How can a small protein grip the exposed edge of a β-sheet while also covering a face where aromatic rings lie among charged side chains? That is the problem posed by this site on the IRS-type PTB domain of human insulin receptor substrate 2.

Target sequence: YREVWQVNLKPKGLGQSKNLTGVYRLCLSARTIGFVKLNCEQPSVTLQLMNIRRCGHSDSFFFIEVGRSAVTGPGELWMQADDSVVAQNIHETILEAMKALKELF

Starting minibinder, 77 residues: QGEFVFSGSISPYQRRYGRRALRLFRRYKALGADREAAQEAFMDFLRRLMYSKTEEEAKKAYEDFEKRLREIYKAQQ

In silico complex, binder last:
């Protein structure tokens, strides 16, 4: 992975409908983000960066909205980082990865 | 710190109410409102704002958020 963060997935949107709640490692690779439970080796879900429609942060919260091609189907994941600095870092790093992916393809 | 920052398409009214809500949220945190309750209220507001289709919907989301923050703060007086 390029980057790994600890996030708390909230029971909103896809977190509720797909039972993706609680503390996860958000793992960034060149083309994907994976959500891995702290006591697991395999991701509970892996999302393609190309399927992200919108993302954003405010205060300690970060969210990702994905389109119909996502493995989860369309919707959003809401998560809380340790603080606003971490939430901003997650957002900016994912944006940089999305831009880098566009420039390769 | 942290500004209200979205990537992707958002309307001017979503941006305005998002920034306004962040300021309000910070004010109530500074006043000592219950952190977990205020954070939950703010997250619920952000979700409503993201899916608002009109300025009136965004305004309603903000008004409900403001009321919820007042209730949270009043309950701990």
């Amino acid at each position: 992975y390029r980057e790994v963060w600890q996030v708390n997935l909230k029971p909103k949107g896809l977190g509720q409908s797909k039972n993706l709640t609680g503390v996860y490692r958000l793992c960034l690779s060149a083309r994907t983000i994976g959500f891995v439970k702290l006591n697991c080796e395999q991701p509970s879900v892996t999302l393609q960066l190309m399927n992200i429609r919108r993302c954003g942060h405010s205060d300690s919260f970060f969210f990702i909205e994905v389109g119909r091609s996502a493995v989860t189907g369309p919707g959003e994941l809401w998560m809380q980082a340790d603080d606003s600095v971490v939430a901003q870092n997650i957002h900016e790093t994912i944006l940089e990865a999305m831009k880098a992916l566009k420039e390769l393809f | 710190q942290g500004e209200f920052v979205f990537s992707g398409s958002i309307s001017p009214y979503q941006r305005r109410y998002g920034r306004r809500a962040l300021r309000l949220f910070r004010r109530y945190k500074a006043l000592g409102a219950d952190r977990e309750a205020a954070q939950e209220a703010f997250m619920d507001f952000l979700r409503r704002l993201m899916y608002s289709k009109t300025e009136e919907e965004a305004k309603k989301a903000y008004e409900d958020f403001e009321k919820r923050l007042r209730e949270i703060y009043k309950a701990q007086q």

All structures and outcomes here are computed, and none has been checked by experiment. Each mutant is compared with its parent, the best design so far, and all substitutions are in the binder.

## Mutant 1

What do F4Y in the strand, G8A in the following loop and K29H in helix 1 do? The mutant is predicted to bind far worse. The parent's Lys29 forms a salt bridge with target Asp59, but the mutant cannot be placed reliably, so the cause is unresolved.

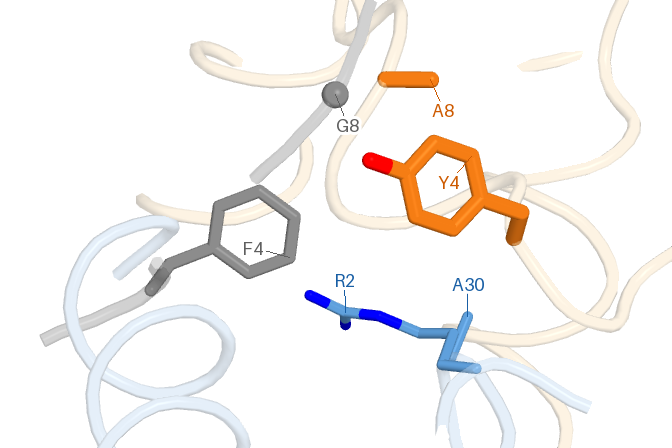
F4Y and G8A with target Arg2 and Ala30, the parent overlaid on the new pose (old side chains gray, new orange, target blue). Only one of the repeated predictions is pictured each time, with dashes for its possible hydrogen bonds; only those that persist from model to model count as bonds in the text.

## Mutant 2

How do V5A, S7Y, K29V and K74E fare together? Predicted binding is about unchanged. Binder positions 5 and 7 keep their backbone hydrogen bonds to target His57 and Cys55. Packing at position 5 and the salt bridge at 29 vanish, perhaps offset by Tyr7 reaching target Met98 and Lys102.

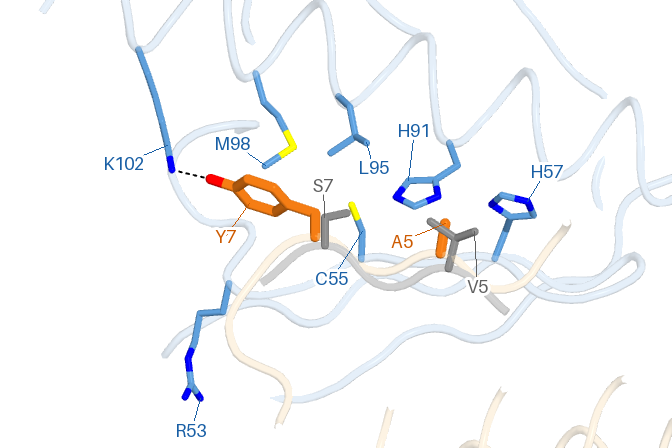
S7Y and V5A near target Cys55, His57, Met98 and Lys102.

## Mutant 3

Does E3G, just before the strand, matter? It makes little difference to predicted binding. Gly3 takes over Val5's backbone bond to target His57, suggesting that the binder's strand shifts. The starting design remains the parent.

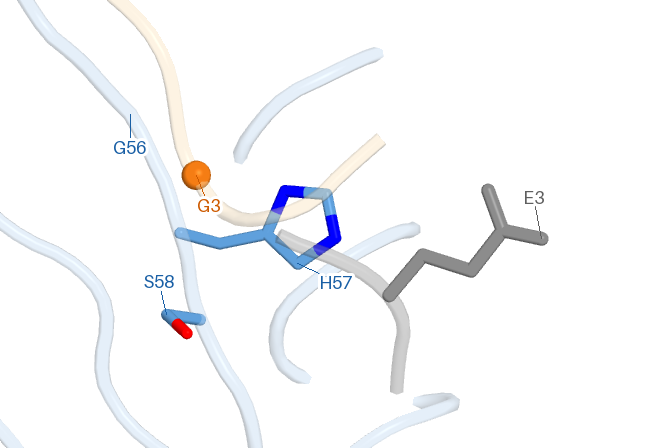
E3G by target Gly56, His57 and Ser58, with the parent overlaid.

## Mutant 4

What about K29L alone? This design is predicted to bind worse. Leucine cannot pair with the charge of target Asp59, and binder Ser7 also loses its hydrogen bond to target His91. The salt bridge probably helps, its loss perhaps masked by other substitutions in mutant 2.

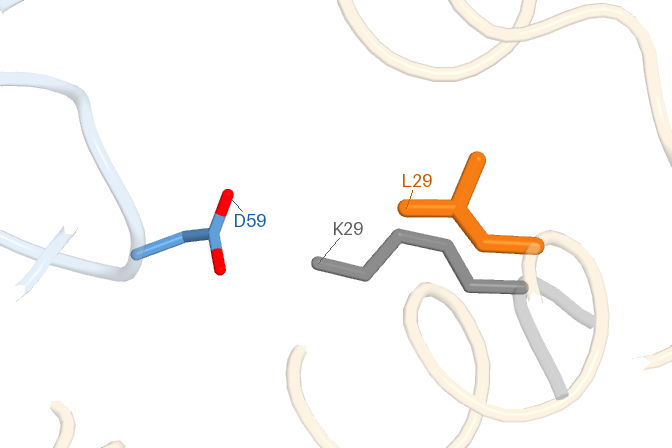
K29L and target Asp59.

## Mutant 5

What follows from L22H in helix 1 and F42A in helix 2? Predicted binding worsens. The binder's Phe42 lies against target Ser58 and Phe61, whereas alanine reaches only Phe61. Reduced coverage is a plausible cause, though L22H may contribute.

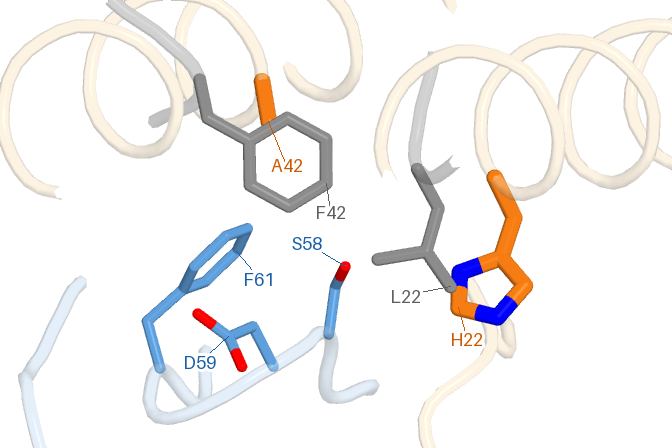
F42A and L22H with target Ser58, Asp59 and Phe61.

## Mutant 6

How does the strand respond to F6M? The mutant is predicted to bind better and becomes the parent. Met6 keeps the contact with target Phe63 and adds Arg54, perhaps because a flexible chain fits there more easily than a ring.

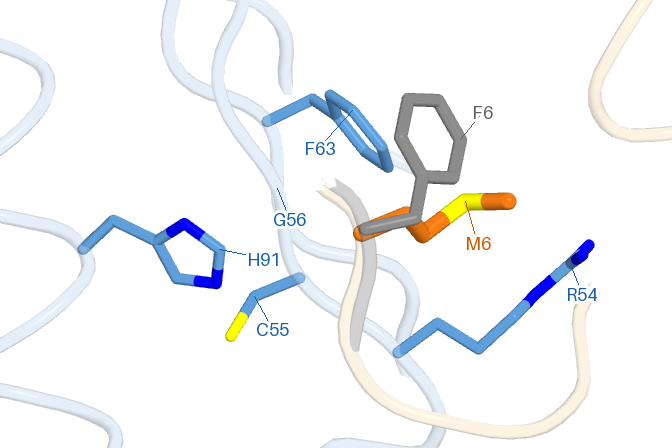
F6M among target Arg54, Cys55 and Phe63.

## Mutant 7

What does E40Y do in helix 2? Worse binding is predicted. Tyrosine touches and hydrogen-bonds to target Lys12, but that apparently fails to replace glutamate's salt bridge.

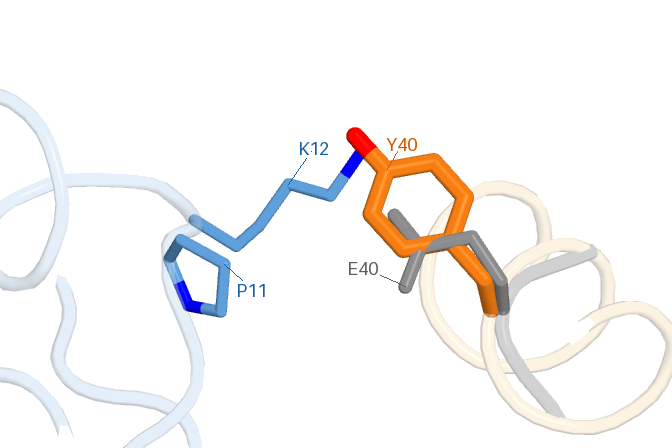
E40Y beside target Pro11 and Lys12.

## Mutant 8

What happens with V5H, G8Y, R26K and Y51Q? The combination is predicted to bind far worse. It alters binder residues contacting target His57, Asp59 and Glu76, and yields no dependable pose. Mutant 1 also replaces Gly8, hinting that this loop needs glycine's flexibility, but neither isolates it.

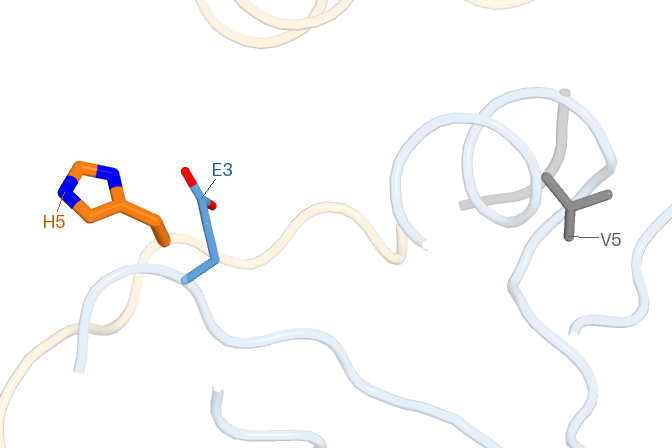
V5H and target Glu3, with the parent overlaid.

## Mutant 9

And S7Y by itself? It is predicted to bind worse. Tyr7 keeps the strand pairing and reaches target Met98, but gives up serine's side-chain hydrogen bond to the backbone of target Cys55. The ring's packing may not repay that loss.

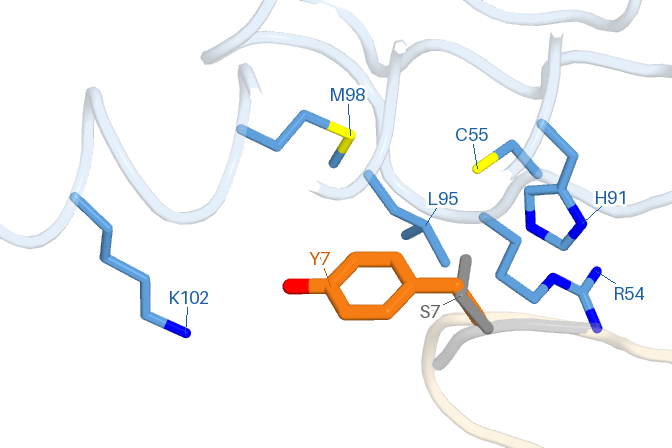
S7Y near target Cys55, Leu95 and Met98.

## Mutant 10

Where do E3Y, S7Y, L22Y and M43Y lead? Predicted binding is far worse. The parent's Met43 nestles among target Lys10, Lys12, Phe61 and Trp78, where tyrosine might be too bulky. With the mutant's placement uncertain, that remains a guess.

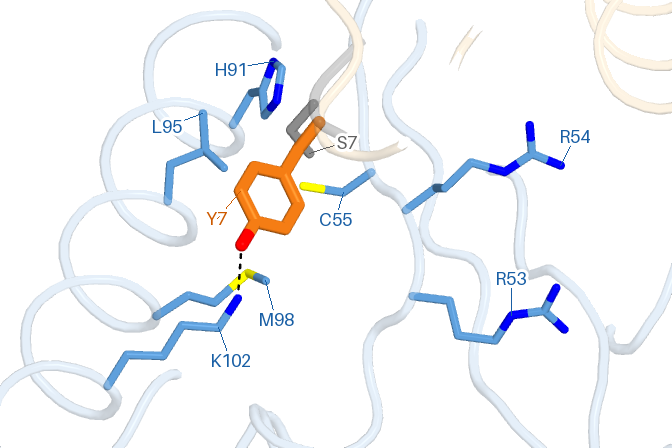
S7Y with target Arg54, Cys55, Leu95 and Met98.

## Mutant 11

What comes of V5A, I10V, M43L and R47V? This set is predicted to bind better and is carried forward. In helix 2, Leu43 retains methionine's partners, while Val47 gives up a salt bridge to target Glu76 and rests against target Lys12 and Trp78. Compact nonpolar side chains may suit this patch, though no single substitution can be credited.

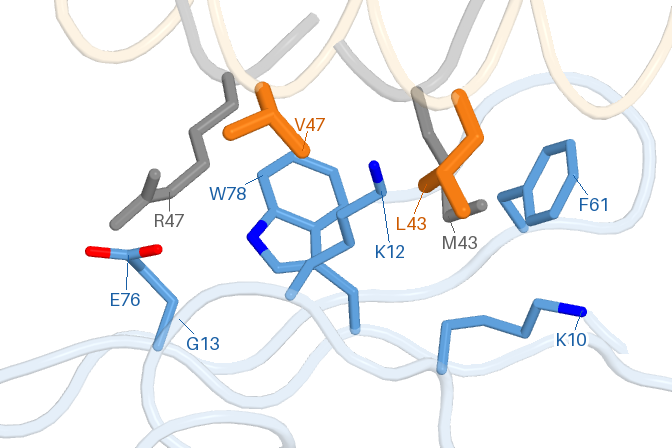
M43L and R47V among target Lys10, Lys12, Phe61, Glu76 and Trp78.

## Mutant 12

How do the helices take L22F, Q39S, F42I and D44R? The result is predicted to bind far worse. Arg44 turns a salt bridge with target Lys12 into a likely repulsion. Binder position 39 also loses its hydrogen bond to target Gln80, and position 42 its hold on target Phe61.

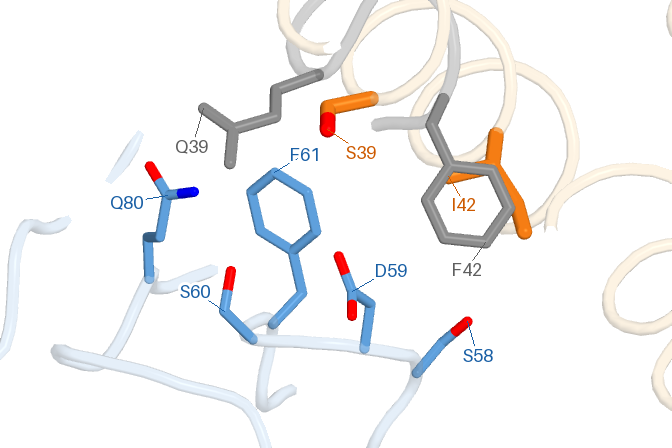
Q39S and F42I near target Ser58, Phe61 and Gln80.

## Mutant 13

What is the effect of S7M, L46F and Y51H? The mutant is predicted to bind slightly better, making it the new parent. Met7 extends to target Arg54 and Met98, Phe46 adds target His57 and Phe63, and His51 preserves the hydrogen bond to target Glu76. Broader packing may explain the modest joint gain.

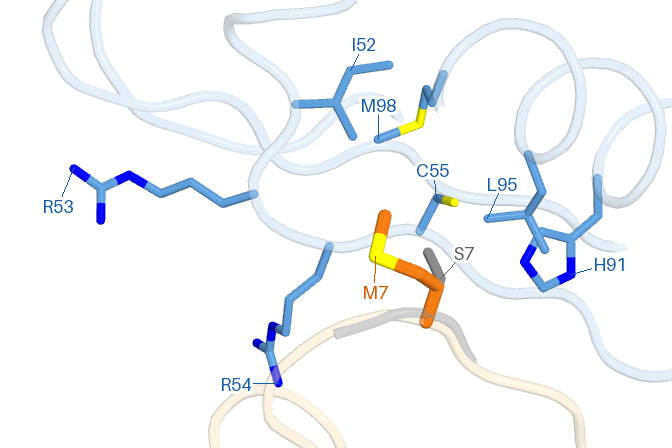
S7M with target Arg54, Cys55, Leu95 and Met98.

## Mutant 14

What if F46L, V47R, M50L and K53E come together? The prediction is for worse binding. Leu46 no longer reaches target His57 or Phe63, and Arg47 brings positive charge close to target Lys12. Either could hurt, as could the loss of binder position 50's backbone bond to target Arg54.

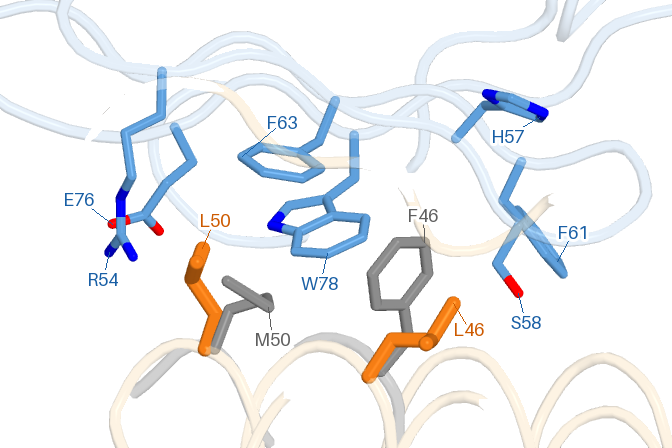
F46L and M50L among target Arg54, His57, Phe63 and Trp78.

## Mutant 15

How do D44I and M50D affect helix 2? The pair is predicted to bind far worse. No trustworthy pose emerges, but the parent suggests reasons: Ile44 cannot form a salt bridge with target Lys12, and Asp50 puts charge where methionine covers target Phe63 and Trp78.

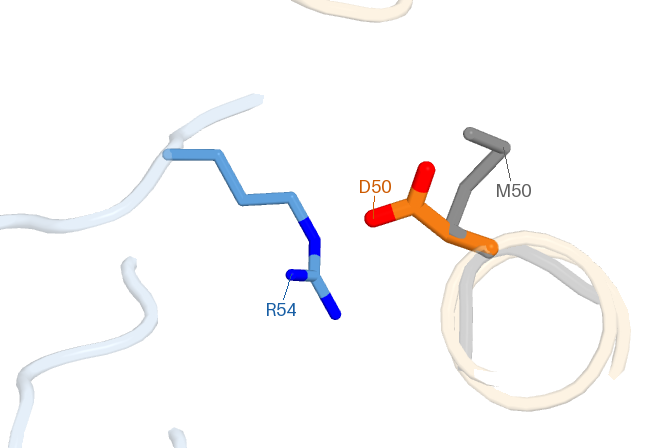
M50D and target Arg54, with the parent overlaid.

## Mutant 16

What do E3G and S9P, flanking the strand, bring? This design is predicted to bind better, and both are kept. Gly3 makes a backbone hydrogen bond to target Ser58, while Pro9 adds packing against target Arg53 and Arg54 and may stiffen the loop. E3G alone is neutral in an earlier parent, which points toward proline without proving it.

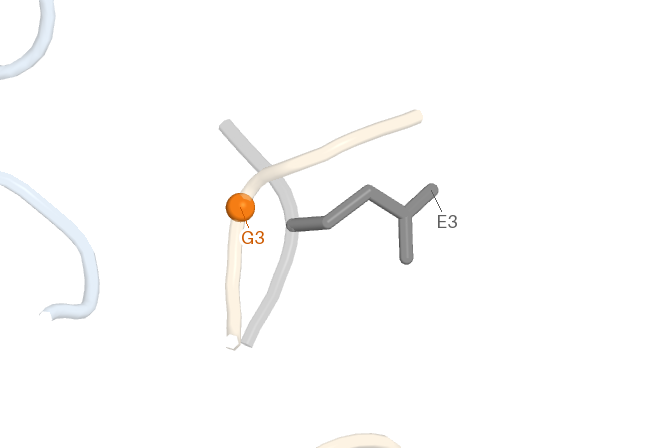
E3G, with no target residue near enough to draw.

## Mutant 17

Does M50F change anything? It is predicted to bind worse, so the parent stays. Phe50 adds target Glu65 and Glu76 to its neighbours, but binder Met7 loses packing against target Cys55 and Met98. The rigid ring may disturb the strand's fit.

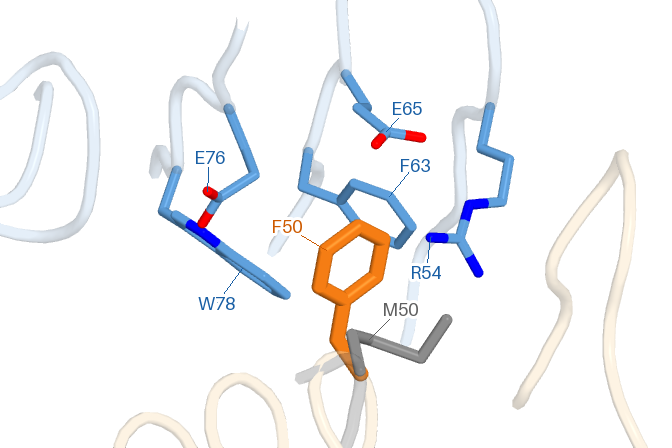
M50F among target Arg54, Phe63, Glu65, Glu76 and Trp78.

## What this target wants

The best design overall is mutant 16, predicted to bind far better than the start. It carries E3G, V5A, F6M, S7M, S9P, I10V, M43L, L46F, R47V and Y51H.

Its sequence: QGGFAMMGPVSPYQRRYGRRALRLFRRYKALGADREAAQEAFLDFFVRLMHSKTEEEAKKAYEDFEKRLREIYKAQQ

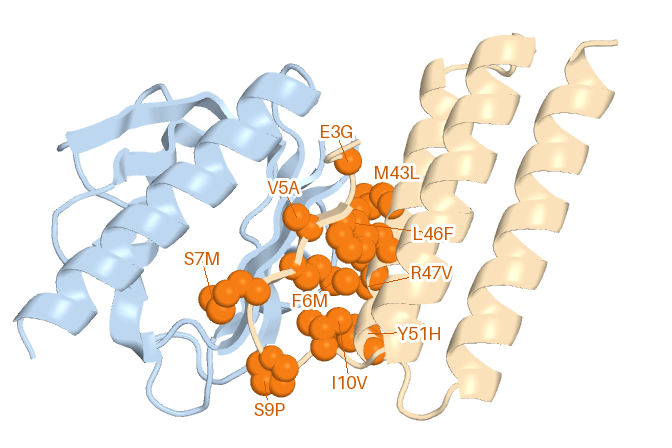
The whole final complex, target pale blue and binder pale orange, with side chains that differ from the start as orange spheres.

The predictions favor a binder strand whose backbone pairs with target His57 and Cys55 through positions 5 and 7. Alanine suffices at 5, and methionine is preferred to phenylalanine at 6. Met7 and Pro9 add packing, though each arrives with other substitutions.

On helix 2, they favor nonpolar cover for target Phe61, Phe63 and Trp78: phenylalanine at binder positions 42 and 46, compact aliphatic residues at 43 and 47, and methionine at 50. Polar partners surround this patch, with Lys29 facing target Asp59, Gln39 facing target Gln80, His51 facing target Glu76, and acids at 40 and 44 near target Lys12.

The predictions disfavor the single substitutions K29L, E40Y, S7Y and M50F. Less certainly, since the evidence comes from combinations, they argue against positive charge near target Lys12, a smaller residue at binder position 42, an acid at 50, and replacing the binder's Gly8.